The target is an HTH hxlR-type domain-containing protein.

Target sequence: MQVSAKGRASATKPDVNAPLCPSRLVLEHVTSRWGVLVLAALLERPHRFGELRRTVGGVSEKMLAQTLQTLERDGFVHRDAHPVIPPRVDYSLTGLGREAAEQVWALARWSERSVGAVERARRAYDEARPRTRAGSGTGPAAGRDGVSR

Starting minibinder: SKEKEKIEEIIKEIKEIIKSIEEKLKKGEFSEEAVILVLLKIQKILRKNKELQDKMLKISDPRDNEEDNKKYLKKLLKIFKEQLKKFEEELKKL

Structure prediction before any mutation:
Amino acid sequence: MQVSAKGRASATKPDVNAPLCPSRLVLEHVTSRWGVLVLAALLERPHRFGELRRTVGGVSEKMLAQTLQTLERDGFVHRDAHPVIPPRVDYSLTGLGREAAEQVWALARWSERSVGAVERARRAYDEARPRTRAGSGTGPAAGRDGVSR
Amino acid sequence: SKEKEKIEEIIKEIKEIIKSIEEKLKKGEFSEEAVILVLLKIQKILRKNKELQDKMLKISDPRDNEEDNKKYLKKLLKIFKEQLKKFEEELKKL
Repeated sequence: MQVSAKGRASATKPDVNAPLCPSRLVLEHVTSRWGVLVLAALLERPHRFGELRRTVGGVSEKMLAQTLQTLERDGFVHRDAHPVIPPRVDYSLTGLGREAAEQVWALARWSERSVGAVERARRAYDEARPRTRAGSGTGPAAGRDGVSR
Repeated sequence: SKEKEKIEEIIKEIKEIIKSIEEKLKKGEFSEEAVILVLLKIQKILRKNKELQDKMLKISDPRDNEEDNKKYLKKLLKIFKEQLKKFEEELKKL
């Protein structure tokens, strides 16, 4: 029995021979509007496409299909296409997808709990900064003529 | 009773959704993130309520702009206020 030594990865500093950094793409995909909502829906249970549309709400078929394809390509979603008539496709989370969905859920719940504190901080910041409504509201059409004053 | 407790929990969830939407409408929060947070709150009750699913399918997919998001939030508010009245009446019968 032969076991190949290929594939042993060395944890080295970045160089030109490390072509992939998937963590940047992962963050973008799982935090997109429809990525968040799809991952959240599938964390509860597997769905067929029509069920996802109803559960996510407000998503077009085109956007849902694009989102599912992206998440499938990332390895977060498993697409099970049954060879029947009419065709039936089921979507579920992979193990990795479940981990990602749980992180997204935790962030969403934290955001909900933190809204009050965040709003208070934003108001305090805004009140400490100079803000003149007269300067911004006197004439948005302050074109070339407005500058002469 | 178990049936009464279930309805009371649904009412509580609907009230939280209504409050979230009303606060966003009052404060002018119509960003993509505001809509996401509302839709996440709604997902849980949507799974269990076919009537709400059907109503949600009839309203437009919001585009990434605040005017459409505002209109969408207003449509959601109307739907959930109607559902609240329906469940509150059902609770009174128990």

All structures and changes in binding described here are computed predictions, not measurements.

Q: The starting design is the first reference. In its helix 2, Glu32 forms a salt bridge with target Arg33, while Arg47 hydrogen-bonds to the backbone of target Ala41 and lies against Glu44 and Thr55. What do p.Glu32Leu and p.Arg47Tyr do together?

A: They give a predicted loss, and the reference stays. The variant cannot be placed reliably on the target, so its contacts are unknown. Removing charges that complement the target is a plausible cause, though neither replacement is tested alone.

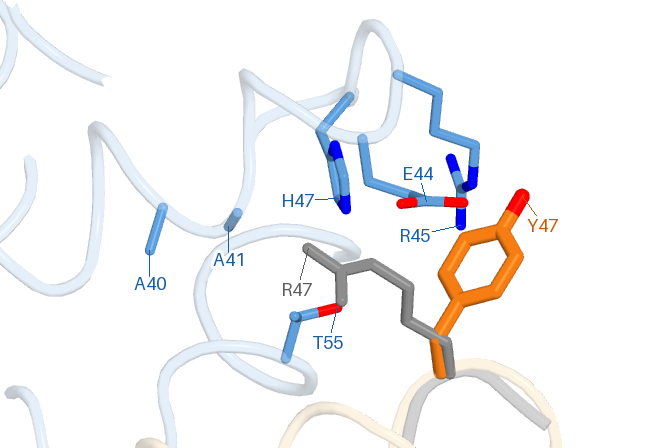
Binder p.Arg47Tyr overlaid on the reference pose near target Ala41, Glu44 and Thr55, with the old side chain gray, the new one orange and target residues blue. Here and below, any dashes link polar atoms that lie close in one sampled model; the discussion ignores those that don't recur across predictions.

Q: In the binder's loop, Asp61 rests on target Gly58, Val59 and Ser60 and hydrogen-bonds to the Ser60 backbone. Binder Pro62 grazes target Arg33 and Gly58. How does p.Asp61Glu with p.Pro62Gly fare?

A: Predicted affinity is lower, and the pair is dropped. No dependable model of the complex emerges. Exchanging rigid proline for flexible glycine may loosen the loop, but this trial cannot separate the replacements.

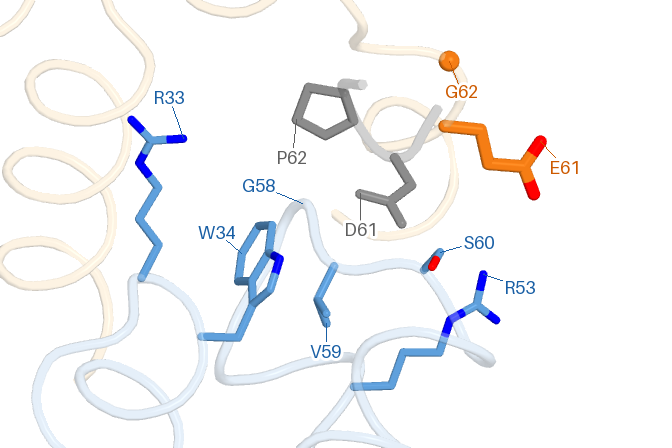
Binder p.Asp61Glu and p.Pro62Gly near target Arg33, Trp34 and Gly58 to Ser60.

Q: Met56, in binder helix 3, sits against target Gly57. What follows from p.Met56Arg?

A: A predicted loss follows, so methionine stays. The binding geometry is uncertain. Glycine leaves the target's backbone exposed, and a neutral, pliable side chain probably covers it more comfortably than a charged one that needs water around it.

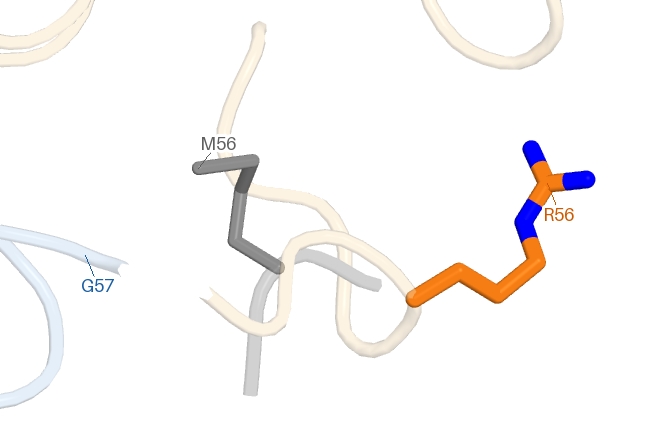
Binder p.Met56Arg overlaid on the reference pose beside target Gly57.

Q: Binder Glu32 pairs with target Arg33, and Leu46, further along binder helix 2, brushes target Arg54 and Thr55. What happens with p.Glu32Ala and p.Leu46Gln?

A: The variant has lower predicted affinity and is set aside, with no trustworthy placement to inspect. Both trials that remove Glu32 lose ground, suggesting that its salt bridge matters, although each includes another replacement.

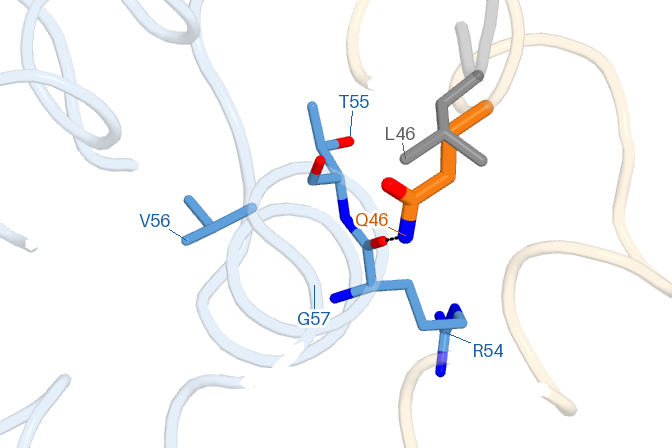
Binder p.Leu46Gln near target Arg54 and Thr55.

Q: Leu94, the binder's C-terminal residue, has no lasting contact with the target. What does p.Leu94Gln do?

A: It brings a predicted gain and becomes the reference. Gln94 makes no lasting contact either. Elsewhere, binder Asp61 adds a hydrogen bond to the backbone of target Val59, and binder Arg47 comes near the like-charged target Arg45. A polar residue may suit an exposed chain end, but the contacts offer no direct explanation.

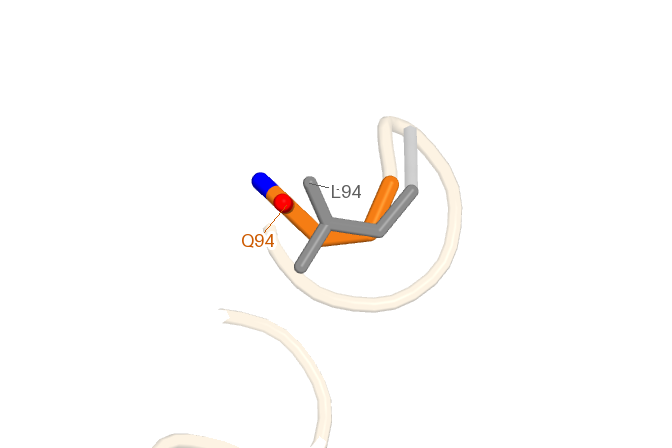
Binder p.Leu94Gln, with the old binder overlaid on the new pose and no target residue close enough to draw.

Q: Ile21, in binder helix 1, does not consistently touch the target. How does p.Ile21Val compare?

A: Predicted affinity is about the same, and the reference keeps isoleucine. Valine also stays off the interface, and the helix apparently tolerates the smaller side chain.

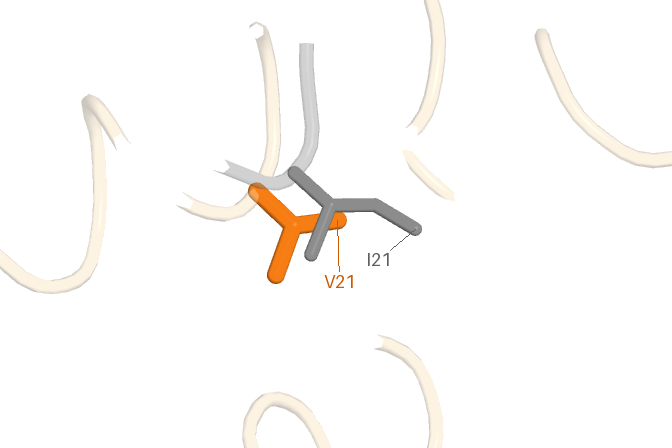
Binder p.Ile21Val, with no target residue close enough to draw.

Q: In the current reference, binder Leu46 leans on target Thr55. What comes of p.Leu46Asn?

A: Predicted binding hardly changes, so Leu46 stays. Asn46 keeps the Thr55 contact and hydrogen-bonds to the backbone of target Arg54. Binder Leu39 and Gln43 add packing, while binder Asp61 trades its bonds to the target's Val59 and Ser60 backbone for one to Trp34. These shifts may cancel out.

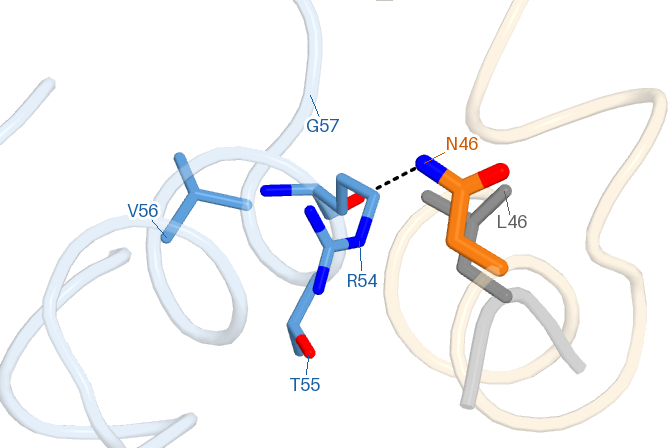
Binder p.Leu46Asn near target Arg54 and Thr55.

Q: Binder Asp61 lies against target Val59 and Ser60 and hydrogen-bonds to their backbone. What does p.Asp61Glu do alone?

A: Predicted affinity is higher, and this variant becomes the reference. Glu61 keeps the Ser60 backbone bond, gives up Val59 and reaches target Trp34. Its extra methylene probably lets it meet the aromatic ring while still accepting a hydrogen bond. This points to p.Pro62Gly as the likelier cause of the earlier paired loss.

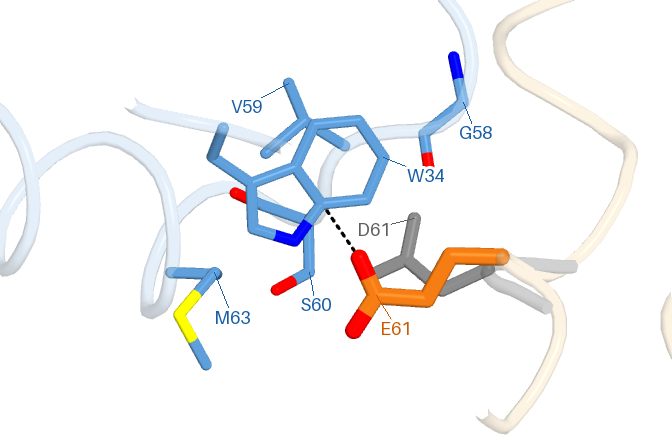
Binder p.Asp61Glu near target Trp34, Val59, Ser60 and Met63.

Q: Leu39 in binder helix 2 meets target Leu37, and Leu57 in binder helix 3 lies along target Arg53 and Arg54. What is the effect of p.Leu39Asn with p.Leu57Glu?

A: The predicted loss is large, and both leucines stay. The variant finds no reliable binding arrangement. Polar replacements presumably spoil nonpolar packing against the target's leucine and arginine stems, but each one's share is unknown.

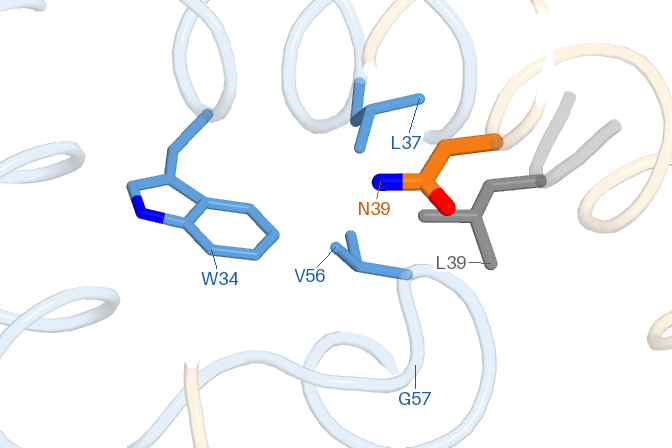
Binder p.Leu39Asn near target Trp34, Leu37 and Val56.

Q: In the binder's loops, Glu29 sits near the like-charged target Glu119, and Arg63 only skims target Arg33. How do p.Glu29Gln and p.Arg63Gly fare?

A: Together they yield a predicted gain and are carried forward. Gln29 hydrogen-bonds to Glu119, and the Gly63 backbone to Arg33. Binder Glu61 also adds contact with target Val59 and Ser60, including another hydrogen bond to the serine. Each replacement plausibly relieves repulsion between like charges, so neither can take sole credit.

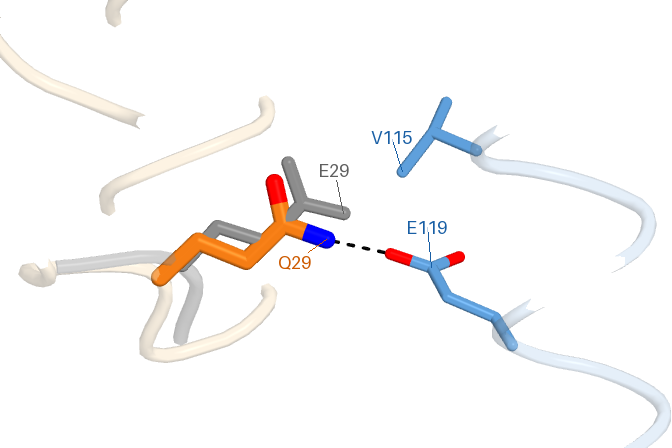
Binder p.Glu29Gln near target Val115 and Glu119.

Q: Ser60 of the binder's loop lightly touches target Gly58. What happens with p.Ser60Pro?

A: Predicted affinity stays roughly level, and the reference is unchanged. Pro60 has no persistent target contact, which suggests that the serine's light touch contributes little.

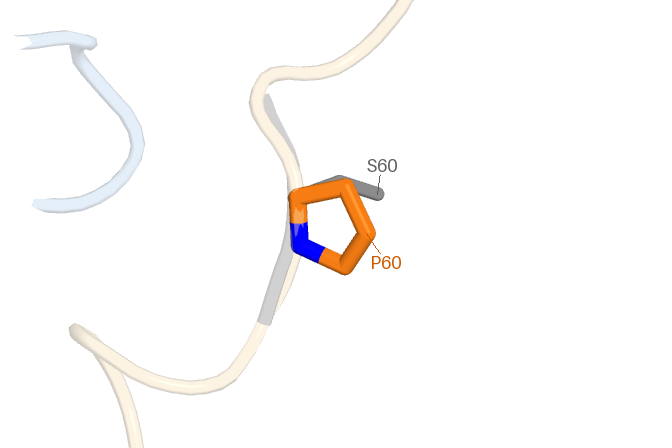
Binder p.Ser60Pro, with no target residue close enough to draw.

Q: Neither Ile45 in binder helix 2 nor Lys50 in helix 3 holds a steady target contact in the reference. What do p.Ile45Val and p.Lys50Glu change?

A: They leave predicted binding about the same and are not kept. Val45 stays off the interface, and Glu50 just reaches target Arg54. Binder Asp54 gains a salt bridge to that arginine, and binder Val35 and Leu39 settle against target Arg33. However, binder Pro62 and Gly63 lose their backbone bonds to Arg33, which may offset the additions.

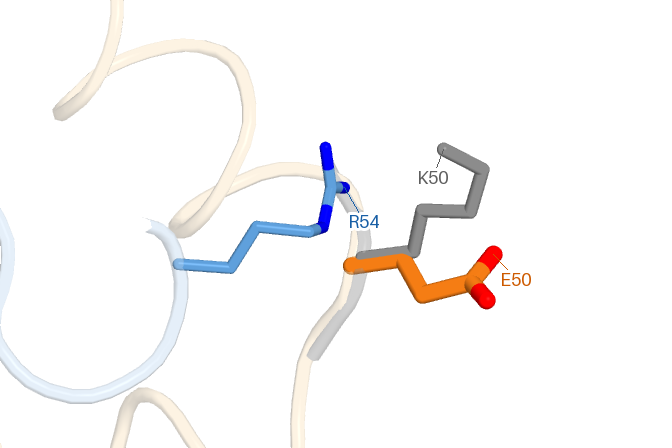
Binder p.Lys50Glu beside target Arg54.

Q: Glu51 in binder helix 3 has no regular target partner, and Asn69 in helix 4 grazes target Arg33. How does p.Glu51Asp with p.Asn69Leu compare?

A: This pair has higher predicted affinity and enters the reference. Asp51 still has no partner and Leu69 still only grazes Arg33, but binder Asp64 now forms a salt bridge with that arginine. The benefit may be indirect, through the seating of the loop, and cannot be assigned to either replacement.

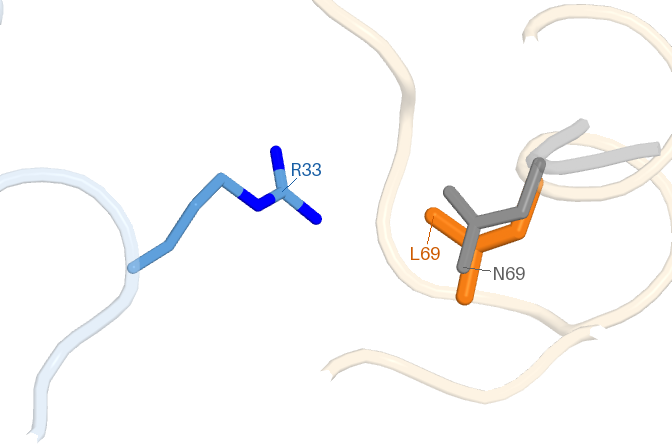
Binder p.Asn69Leu beside target Arg33.

Q: Binder Gln29 hydrogen-bonds to target Glu119, the binder's Gly63 backbone bonds to target Arg33, and Asp68 in binder helix 4 has no steady contact. What results from p.Gln29Glu, p.Gly63Lys and p.Asp68Ser?

A: The result is a predicted loss, and the reference holds. Glu29 again faces a negative charge, Lys63 only brushes Arg33, and Ser68 remains off the interface. Binder Asp64 loses its salt bridge, and binder Pro62 its packing against target Trp34. Restored repulsion at positions 29 and 63 would fit both this trial and the earlier gain there.

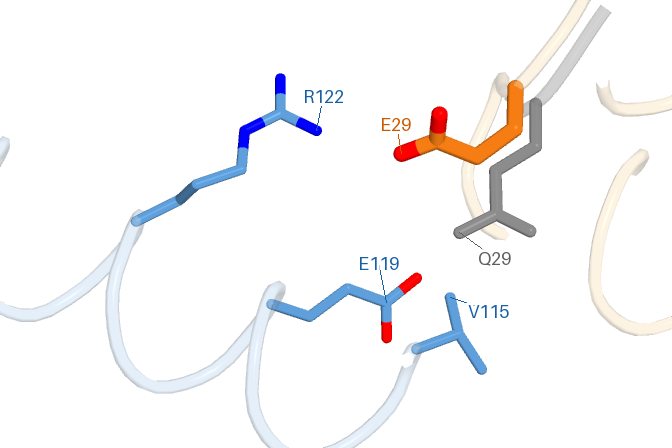
Binder p.Gln29Glu near target Val115, Glu119 and Arg122.

Q: In binder helix 3, Gln53 rests on target Arg54 and Met56 on target Gly57, while the loop's Gly63 bonds through its backbone to target Arg33. What do p.Gln53Tyr, p.Met56Tyr and p.Gly63Trp do?

A: Predicted affinity is far lower, and none is kept. The modelled complex is too uncertain to read contacts from. These aromatic side chains may be too bulky where the chains approach closely, though the trial does not show which does the harm.

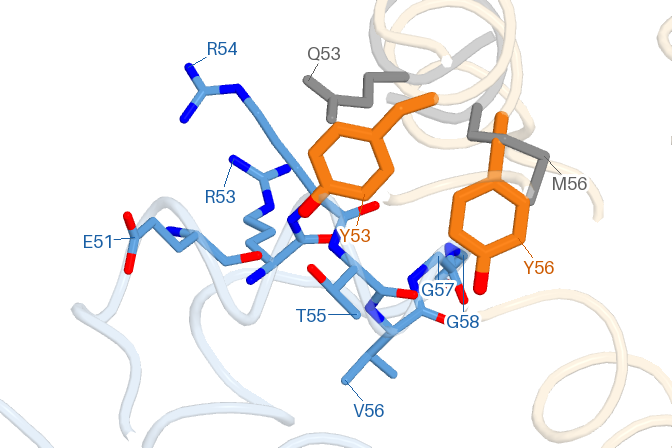
Binder p.Gln53Tyr and p.Met56Tyr overlaid on the reference pose near target Arg53, Arg54 and Gly57.

Q: On binder helix 2, Ile36 nestles against target Arg33 and Val36, and Leu46 against target Thr55. What follows from p.Ile36His with p.Leu46Asn?

A: There is a large predicted loss, so the reference stands. No convincing bound position is found. Because p.Leu46Asn alone is about neutral in an earlier reference, suspicion falls on His36, whose polar ring probably fits poorly on this nonpolar patch.

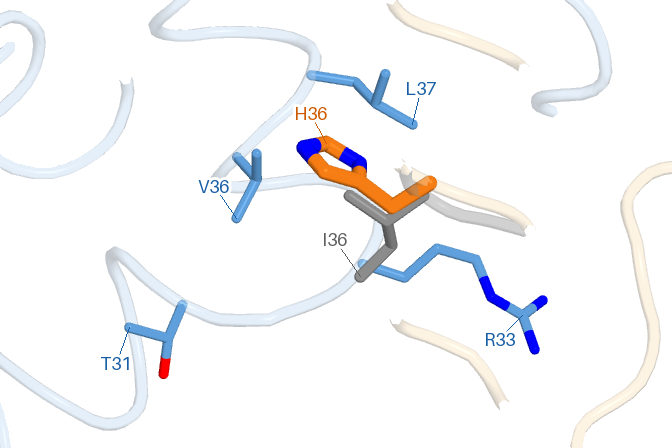
Binder p.Ile36His overlaid on the reference pose near target Arg33, Val36 and Leu37.

Q: Leu37 in binder helix 2 contacts target Ala108 and Glu112. Binder Arg47 bonds to the target's Ala41 backbone and lies against its Glu44 and Thr55, near Arg45. How do p.Leu37Ile and p.Arg47Lys fare?

A: Although both are conservative, predicted affinity is much lower, and they are discarded. Ile37 retains only Glu112. Lys47 forms a salt bridge with Glu44 but loses the Ala41 bond and the Thr55 contact. Packing also disappears between binder Glu32 and target Arg33, and between binder Pro62 and target Trp34. Leucine's shape, arginine's broad hydrogen-bonding head, or both appear to matter.

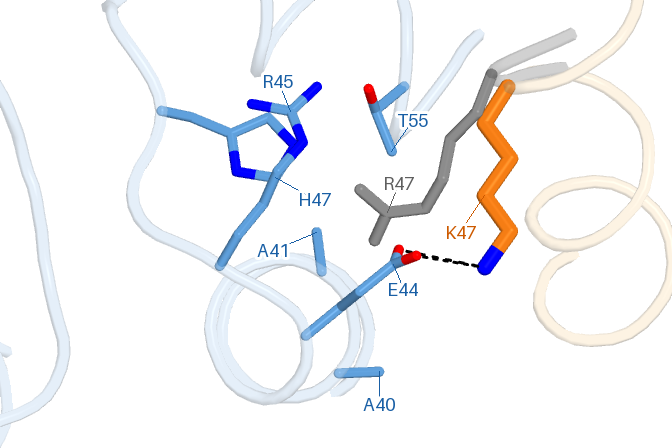
Binder p.Arg47Lys near target Ala41, Glu44, Arg45 and Thr55.

Q: In binder helix 2, Glu33 hydrogen-bonds to target Ser111 and Ile42 has no steady contact. Tyr72 in binder helix 4 skims target Gly57 and Gly58. What comes of p.Glu33Gln, p.Ile42Val and p.Tyr72Phe?

A: A predicted gain makes this the new reference. Gln33 and Val42 have no lasting target contact, and Phe72 just touches Gly58. Binder Arg47 gains a salt bridge with target Glu44 and no longer sits near target Arg45, while binder Gln29 loses its bond to target Glu119 and binder Pro62 its packing against target Arg33. Better charge pairing at Arg47 may help, but the contacts do not single out a replacement.

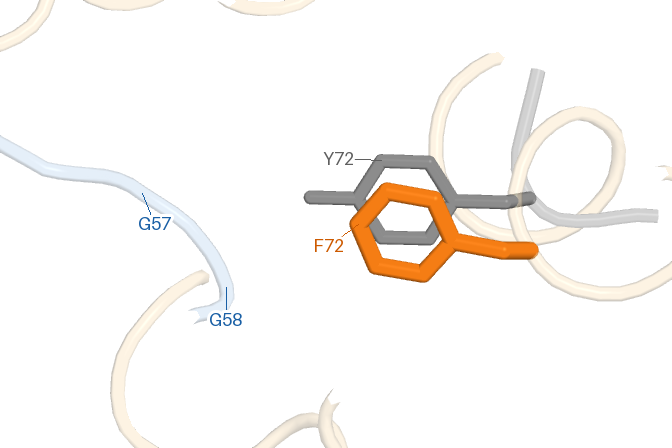
Binder p.Tyr72Phe near target Gly57 and Gly58.

Q: Which design is best overall?

A: The last reference is, with far higher predicted affinity than the start and a confidently modelled interface. It carries p.Glu29Gln, p.Glu33Gln, p.Ile42Val, p.Glu51Asp, p.Asp61Glu, p.Arg63Gly, p.Asn69Leu, p.Tyr72Phe and p.Leu94Gln.

Final sequence: SKEKEKIEEIIKEIKEIIKSIEEKLKKGQFSEQAVILVLLKVQKILRKNKDLQDKMLKISEPGDNEEDLKKFLKKLLKIFKEQLKKFEEELKKQ

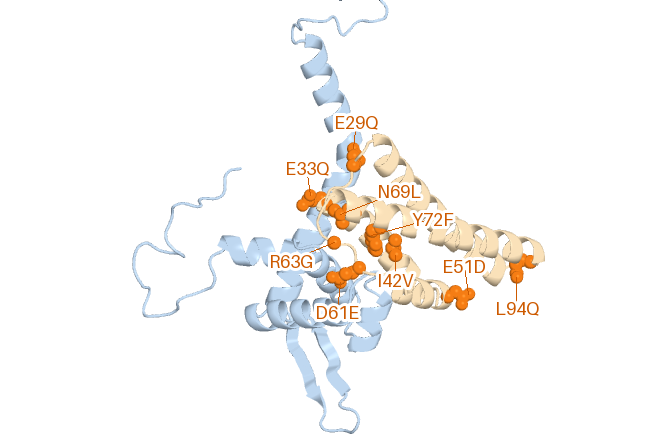
The whole final complex, with the target pale blue, the binder pale orange and side chains that differ from the start as orange spheres.

Q: What does this target want from a binder?

A: The predictions favor an aliphatic face on binder helix 2. Ile36, Leu39 and Leu40 cover the target's Arg33, Trp34, Val36, Leu37 and Trp105, while binder Leu37 meets target Ala108 and Glu112. Matched charges surround this core, pairing binder Lys27, Glu32, Lys41 and Arg47 with target Glu119, Arg33, Glu112 and Glu44 respectively. Binder Gln43 hydrogen-bonds to the target backbone, and binder Gln53, Met56 and Leu57 lie over target Arg54, Gly57 and Arg53.

In the binder's loop, the models favor glutamate at 61 to reach target Trp34 and Ser60, followed by Pro62, Gly63 and Asp64, which offer target Arg33 backbone hydrogen bonds and a negative charge.

They disfavor arginine at binder position 56. On the less certain evidence of combined replacements, they also disfavor like charges facing target Arg33 or Glu119, polar residues at binder positions 36, 39 and 57, aromatic bulk across 53, 56 and 63, and giving up binder Glu32, Leu37, Arg47 or Pro62.